The target is a YlxP-like protein.

Target sequence: MWIGWIEFDLLMGDVHSLKQKRSLVRPVVAELRRKFPVSAAEVGHLDLHRRALVGASVVAADRAHVVDVLDEIERLVAFRPEFELLSAHRDMLRSDEE

Starting binder: MSLLEKLKDLIKELESEDKDKKENKGAAKFFVKRTAELIEEMKKAPEDDEVDKVGVLLFQLQKRFIKAAKAGKIKTKQDVIDLFNEVIEENQ

Structure prediction before any mutation:
């Protein structure tokens, strides 16, 4: 099995409170959980109104599937008009039991 | 039983085997298998603060585990237990 993660550094314009930020970030986190075999959450910049780190974690049978899932997630996030994607970082590892 | 309790139970299960697993592969396989099961359960859970907390913990666990494993720092079952406890403590 393979494990992987991706972390997005997101900038949001025209956001003036943590409540307003949550209203933009929570739907994206929920959509990631719904559409993909992943766990997702806001994992950093929790105290900033206009920044968020969003992280997702995936487990899949093979490397290609992990890459495909991470690529689809990145595309979904990159196309969100409410966010400017400042950076995306990812890593993955084979869970080799043999 | 709650998602958070299930996540914390991963460590209890690993500790309670009471066998000194000589290699990290048994513990790493256990961790990956149980986190995969937890991800599937989280997809079914209602959106709430518990799912958010578990999501943060799971992400930090996987990120830290992959980094440590690639650095050659995951050598024994205890290394996995220590990493898990560090992440839990840091996210209280």
């Amino acid at each position: 099995m393979w494990i992987g993660w991706i972390e997005f550094d997101l900038l949001m314009g025209d956001v003036h409170s943590l409540k307003q930020k949550r209203s933009l970030v929570r739907p994206v986190v929920a959509e990631l959980r719904r559409k993909f075999p992943v766990s997702a959450a806001e994992v950093g910049h929790l105290d900033l109104h206009r920044r968020a780190l969003v992280g997702a974690s995936v487990v899949a049978a093979d490397r290609a599937h992990v890459v495909d899932v991470l690529d689809e997630i990145e595309r979904l996030v990159a196309f969100r008009p409410e966010f400017e994607l400042l950076s995306a970082h990812r890593d993955m590892l084979r869970s080799d039991e043999e | 039983m709650s998602l958070l309790e299930k996540l914390k139970d991963l460590i209890k299960e690993l500790e309670s085997e009471d066998k000194d697993k000589k290699e990290n592969k048994g513990a790493a396989k256990f961790f990956v298998k149980r986190t995969a099961e937890l991800i599937e359960e989280m997809k079914k859970a209602p959106e709430d603060d518990e799912v958010d907390k578990v999501g943060v913990l799971l992400f930090q666990l996987q990120k830290r585990f992959i980094k440590a494993a690639k650095a050659g720092k995951i050598k024994t079952k205890q290394d996995v237990i220590d990493l898990f406890n560090e992440v839990i403590e840091e996210n209280q």

All structures and binding outcomes here are computed, and none comes from an experiment.

What does Lys43Asp + Phe59Ile + Phe65Val do to the binder? Its Lys43 hydrogen-bonds to the target backbone at Arg33 and Phe36. Binder Phe59 covers target Trp5, Glu7, Val43, Gly55 and Ala56, while binder Phe65 rests on target Ile3 and Leu93.

Prediction: The variant is severely damaging, and no reliable binding arrangement emerges. Removing aromatic rings and a hydrogen-bond donor probably undermines the interface, though their effects cannot be separated.

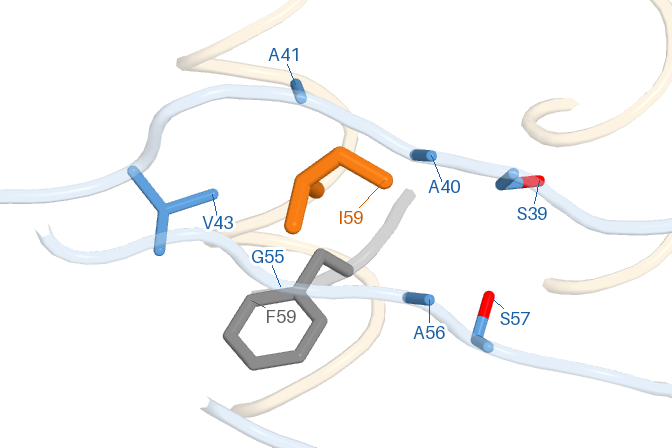
Phe59Ile, with the old side chain gray, the new one orange and target residues, including Val43, Gly55 and Ala56, blue. Dashes in these pictures mark polar contacts in a single prediction; the text goes by what most predictions agree on, which may be fewer bonds.

How does Gln60Lys + Lys63Gln + Ile66Lys fare? On binder helix 3, Gln60 grazes target Val43. Binder Lys63 lies on target Trp5 and forms a salt bridge with target Glu7, and binder Ile66 meets target Ile3, Asp91, Met92 and Leu93.

Prediction: Affinity is lower. The new Lys66 pairs with target Asp91 but leaves target Ile3, binder Gln63 keeps only a hydrogen bond to target Glu7, and binder Lys60 finds no lasting partner. The new charge pair may not repay the lost contacts.

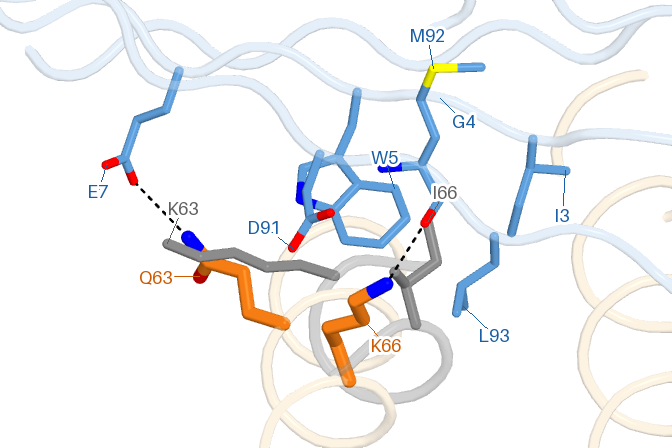
Ile66Lys + Lys63Gln beside target Ile3, Trp5, Glu7 and Asp91.

What about Lys43Ser + Phe59Val + Ile66Phe? These replace the binder's link to the target backbone near Arg33, its ring over target Val43 and its branched side chain against target Leu93.

Prediction: Affinity is far lower, with no dependable model of the complex. Valine, like isoleucine, may be too small to stand in for phenylalanine, but the other substitutions could also contribute.

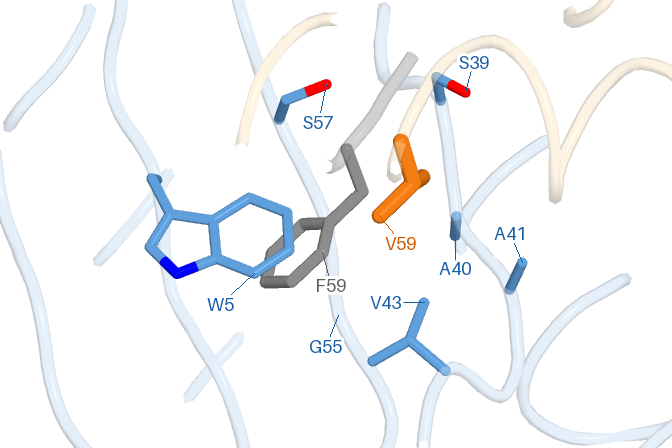
Phe59Val beside target Trp5, Val43 and Gly55.

Does Lys25Arg make a difference? Lys25, on binder helix 2, only brushes target Glu98.

Prediction: The substitution is tolerated, with no clear gain, and is not kept. Arginine forms a salt bridge with target Glu98, but pairing with a potentially mobile chain end may be worth little.

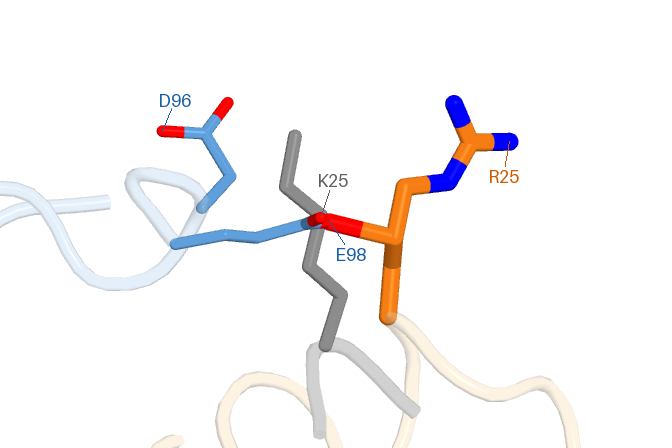
Lys25Arg near target Asp96 and Glu98.

What follows from Glu47Arg + Gln60Phe + Lys63Phe? Glu47, in a binder loop, pairs with target Arg33. Binder Gln60 skims target Val43, and binder Lys63 pairs with target Glu7.

Prediction: The combination is highly damaging. The new rings settle on target Val43 and Trp5, but both salt bridges disappear. Added nonpolar contact seemingly fails to replace matched charges, and binder Arg47 may also repel target Arg33.

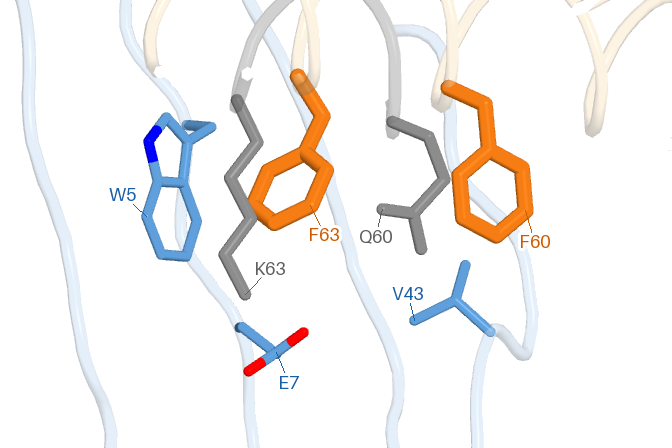
Lys63Phe + Gln60Phe with target Trp5, Glu7 and Val43.

What happens with Gln62His? From binder helix 3, Gln62 makes only faint contact with the target strands carrying Ile3 and Ser57.

Prediction: Affinity is much higher, and this variant becomes the parent sequence. Histidine sits against target Ile3 and Ser57 and hydrogen-bonds to the serine, while contacts appear elsewhere, including binder Val32 with target Val59. A rigid ring with polar nitrogens plausibly suits a patch that mixes hydrocarbon with a hydroxyl.

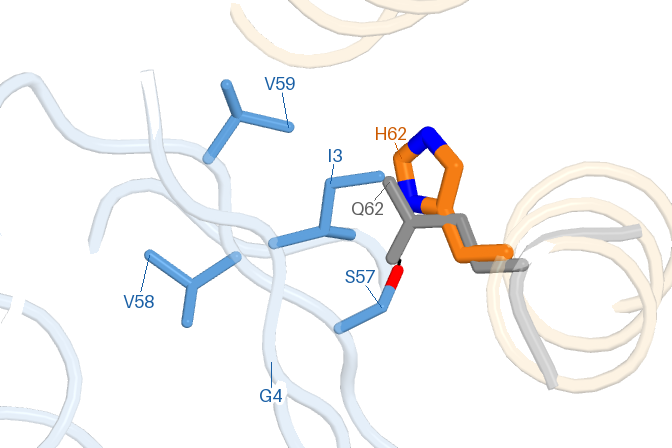
Gln62His with target Ile3, Ser57 and Val59.

How does the new parent sequence respond to Asp52Tyr + Leu58Lys + Phe65Asn? Binder Asp52 forms salt bridges with target Arg26 and Arg33, binder Leu58 touches target Ser39, and binder Phe65 lies on target Ile3 and Leu93.

Prediction: Affinity is much lower, and the binder cannot be placed with confidence. Losing an acid beside arginines while making hydrophobic positions polar is a likely cause.

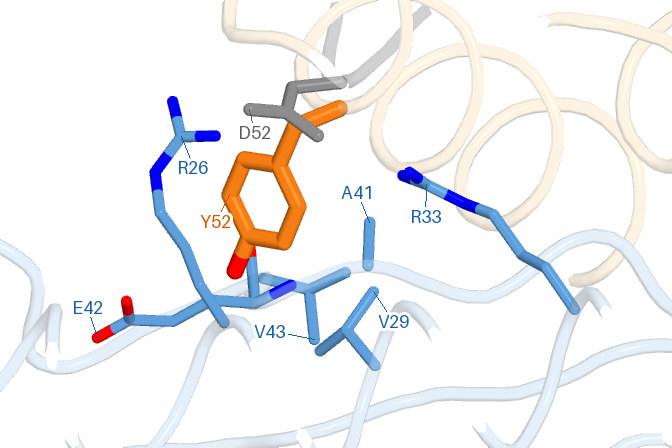
Asp52Tyr, overlaid on the parent sequence's pose, near target Arg26, Val29 and Arg33.

Does Lys29Arg matter? Lys29, on binder helix 2, has no consistent target partner.

Prediction: Affinity is essentially unchanged, so the parent sequence stays. Arginine just reaches target Asp96, probably too loosely to help, and binder His62 loses contact with target Ile3.

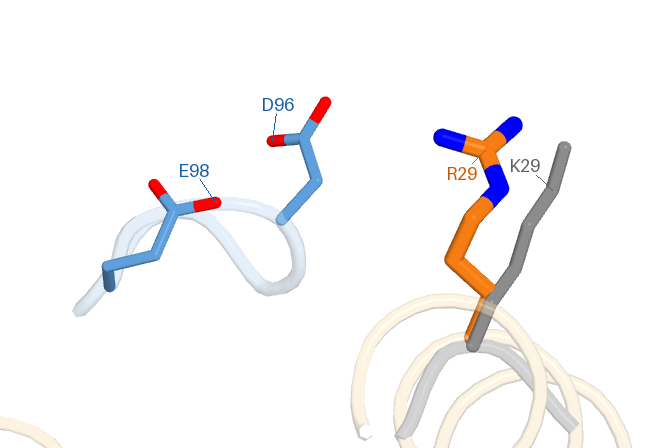
Lys29Arg near target Asp96 and Glu98.

What comes of Lys33Glu + Ile39Tyr + Lys43Ser on helix 2? Binder Lys33 has no stable contact, binder Ile39 rests on target Val38 and Ser39, and binder Lys43 now hydrogen-bonds to the target backbone at Arg33 and Arg34.

Prediction: The variant is damaging. Glutamate meets target Met1, and tyrosine spreads across the target's Pro37 loop and hydrogen-bonds to target Ser57. Serine, however, seems too short to keep the backbone bonds, a loss that may outweigh those gains.

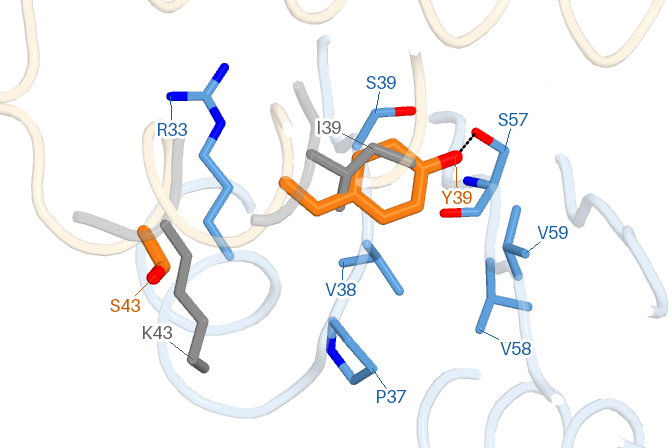
Ile39Tyr + Lys43Ser with target Arg33, Pro37, Val38 and Ser57.

What does Gln60Trp change? Binder Gln60 makes only glancing contact with target Val43.

Prediction: Tryptophan is tolerated but not carried forward. It leans on target Val43, while binder Met42 and Val56 lose contacts with target Arg33 and Ala41 respectively, perhaps cancelling any benefit.

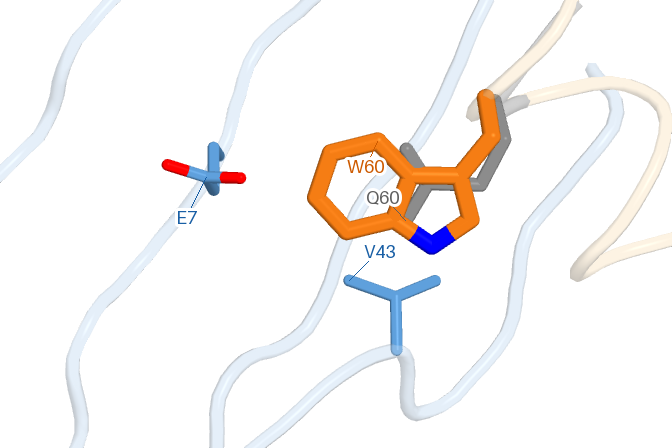
Gln60Trp beside target Glu7 and Val43.

Where does Lys29His + Lys43Tyr + Lys63Met lead? Of these binder lysines, the first lacks a partner, the second bonds to the target backbone, and the third engages target Trp5 and Glu7.

Prediction: Affinity is lower. Histidine grazes target Met1, tyrosine lies on target Phe36 and Pro37, and methionine stays on target Trp5. The backbone bonds and the salt bridge are gone, suggesting that packing alone is a poor replacement.

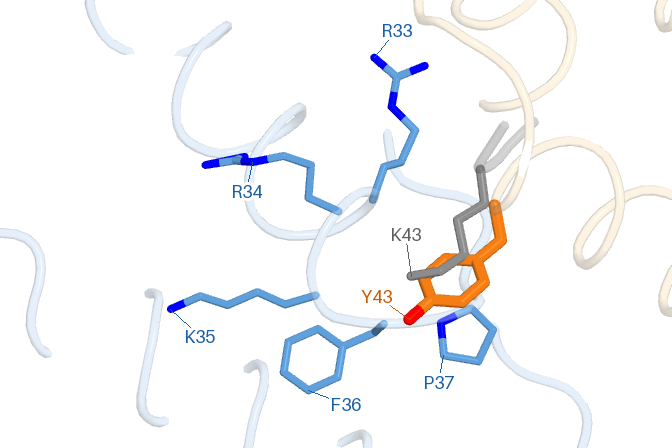
Lys43Tyr with target Arg33, Arg34, Phe36 and Pro37.

And Glu40Trp + His62Val + Ala69Tyr? Binder Glu40 and Ala69 lightly touch target Pro37 and Leu93 respectively, while binder His62 hydrogen-bonds to target Ser57.

Prediction: Together they are damaging. Tryptophan finds no regular partner, and tyrosine reaches target Leu93. Valine fits against target Ile3, Trp5 and Ser57, but its side chain cannot hydrogen-bond, which may explain part of the drop.

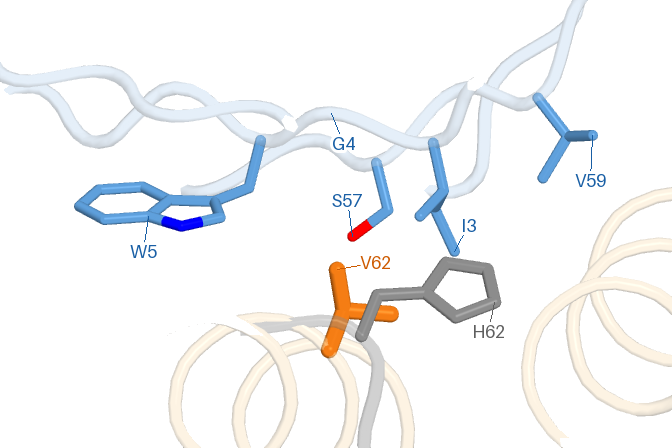
His62Val with target Ile3, Trp5 and Ser57.

Does Lys33Ile shift anything? Binder Lys33 makes no sustained contact with the target.

Prediction: Affinity stays about level, and the substitution is left behind. Isoleucine finds no partner either, which probably explains the indifference, although binder His62 slips off target Ile3.

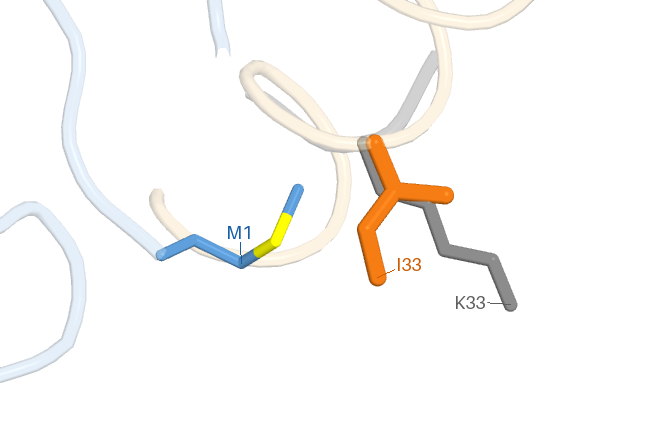
Lys33Ile near target Met1.

How does Ile39Leu + Lys43Gln + Val51Leu compare? Binder Ile39 sits on target Val38 and Ser39, binder Lys43 bonds to the target backbone at Arg33 and Arg34, and binder Val51 touches target Arg33.

Prediction: The variant is advantageous and becomes the parent sequence. Binder Leu39 extends its reach to target Pro37 and Val58, and binder Leu51 stays on target Arg33. Glutamine keeps the backbone bond to target Arg34 while lying against target Arg34, Phe36 and Pro37. A closer fit around this loop may outweigh some packing lost elsewhere, though no single substitution can take the credit.

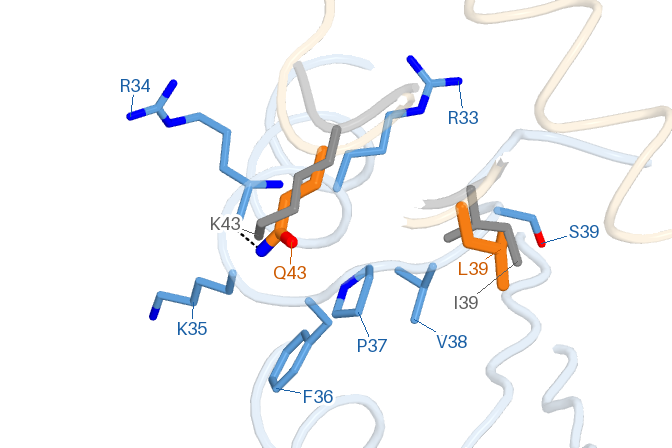
Ile39Leu + Lys43Gln with target Arg34, Phe36, Pro37 and Val38.

What is the effect of Ser16Glu? Ser16, on binder helix 1, does not engage the target.

Prediction: The added charge is tolerated, and the parent sequence is retained. Binder Phe65 picks up contact with target Leu93, but the glutamate appears too distant to contribute.

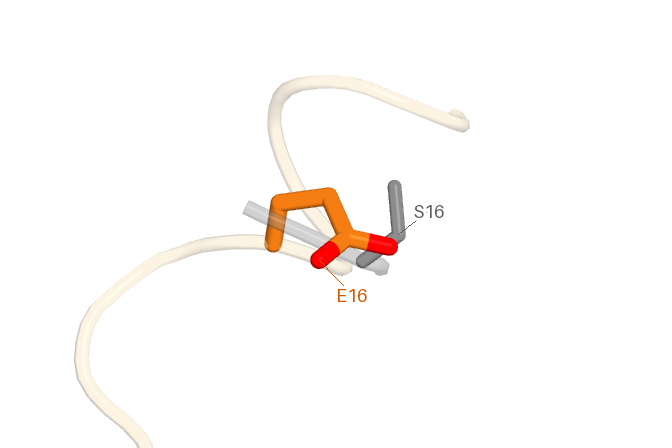
Ser16Glu, with no target residue close enough to draw.

What about Val56Leu? Val56, on binder helix 3, skims target Ser39, Ala41, Glu42 and Val43.

Prediction: Affinity is much the same, so valine stays. The longer leucine rests on target Val43, but extra contact there seems to add little, as with Gln60Trp.

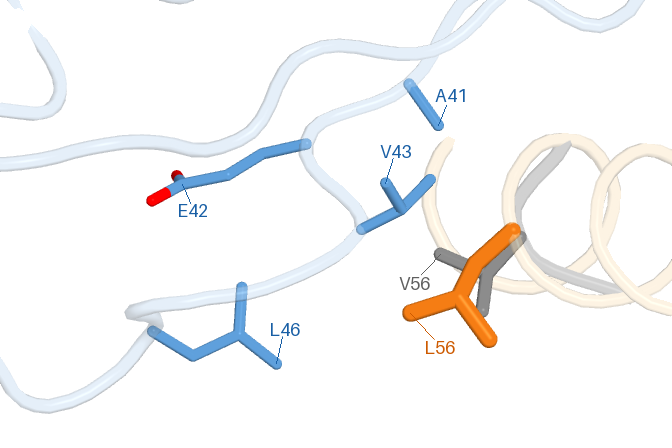
Val56Leu beside target Ala41, Glu42 and Val43.

Does Glu50Asp have an effect? Glu50, on binder helix 3, has no persistent target contact.

Prediction: The shorter acid is tolerated but not adopted. It also lacks a partner, presumably why little changes, even though binder Leu39 gains contact with target Val59.

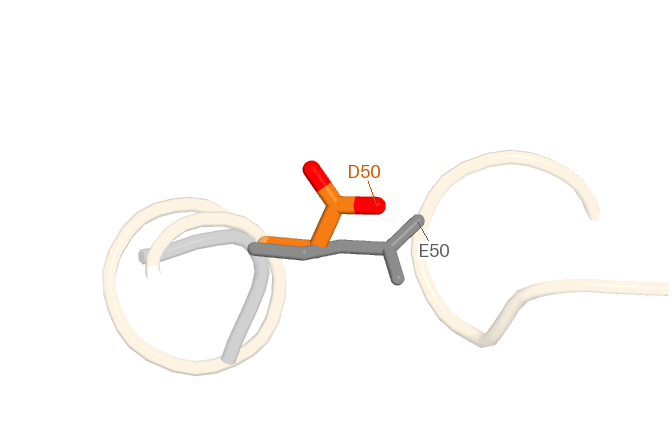
Glu50Asp, with no target residue near enough to show.

The best design overall carries Ile39Leu + Lys43Gln + Val51Leu + Gln62His, and its predicted affinity is far higher than the starting binder's.

Final binder: MSLLEKLKDLIKELESEDKDKKENKGAAKFFVKRTAELLEEMQKAPEDDELDKVGVLLFQLHKRFIKAAKAGKIKTKQDVIDLFNEVIEENQ

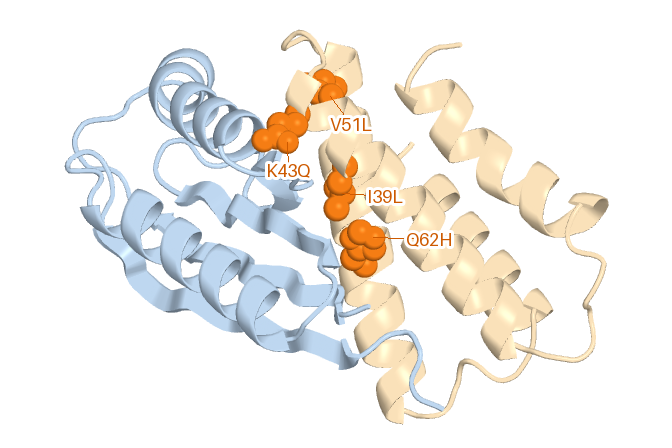
The final complex, with the target pale blue, the binder pale orange and side chains that differ from the start as orange spheres.

For this target, the predictions most clearly favor histidine at binder position 62, where it packs against target Ile3 and hydrogen-bonds to target Ser57. Along the same helix, they favor keeping binder Phe59 and Ile66 as hydrophobic cover for the target's strands. Around the target's Pro37 loop, they favor leucine at binder position 39 with a long hydrogen-bond donor such as glutamine at 43, accompanied by leucine at 51 against target Arg33. Matched charges complete the modelled interface: binder Glu47 and Asp52 face target Arg33, binder Lys63 faces target Glu7, and binder Lys70, never varied, faces target Asp91.

The predictions argue against shrinking binder Phe59, giving up the hydrogen bonds at binder positions 43 and 62, or trading salt bridges for nonpolar bulk, although these warnings all rest on combined substitutions. Changes at the fringe, or extra packing on target Val43 alone, are expected to gain little.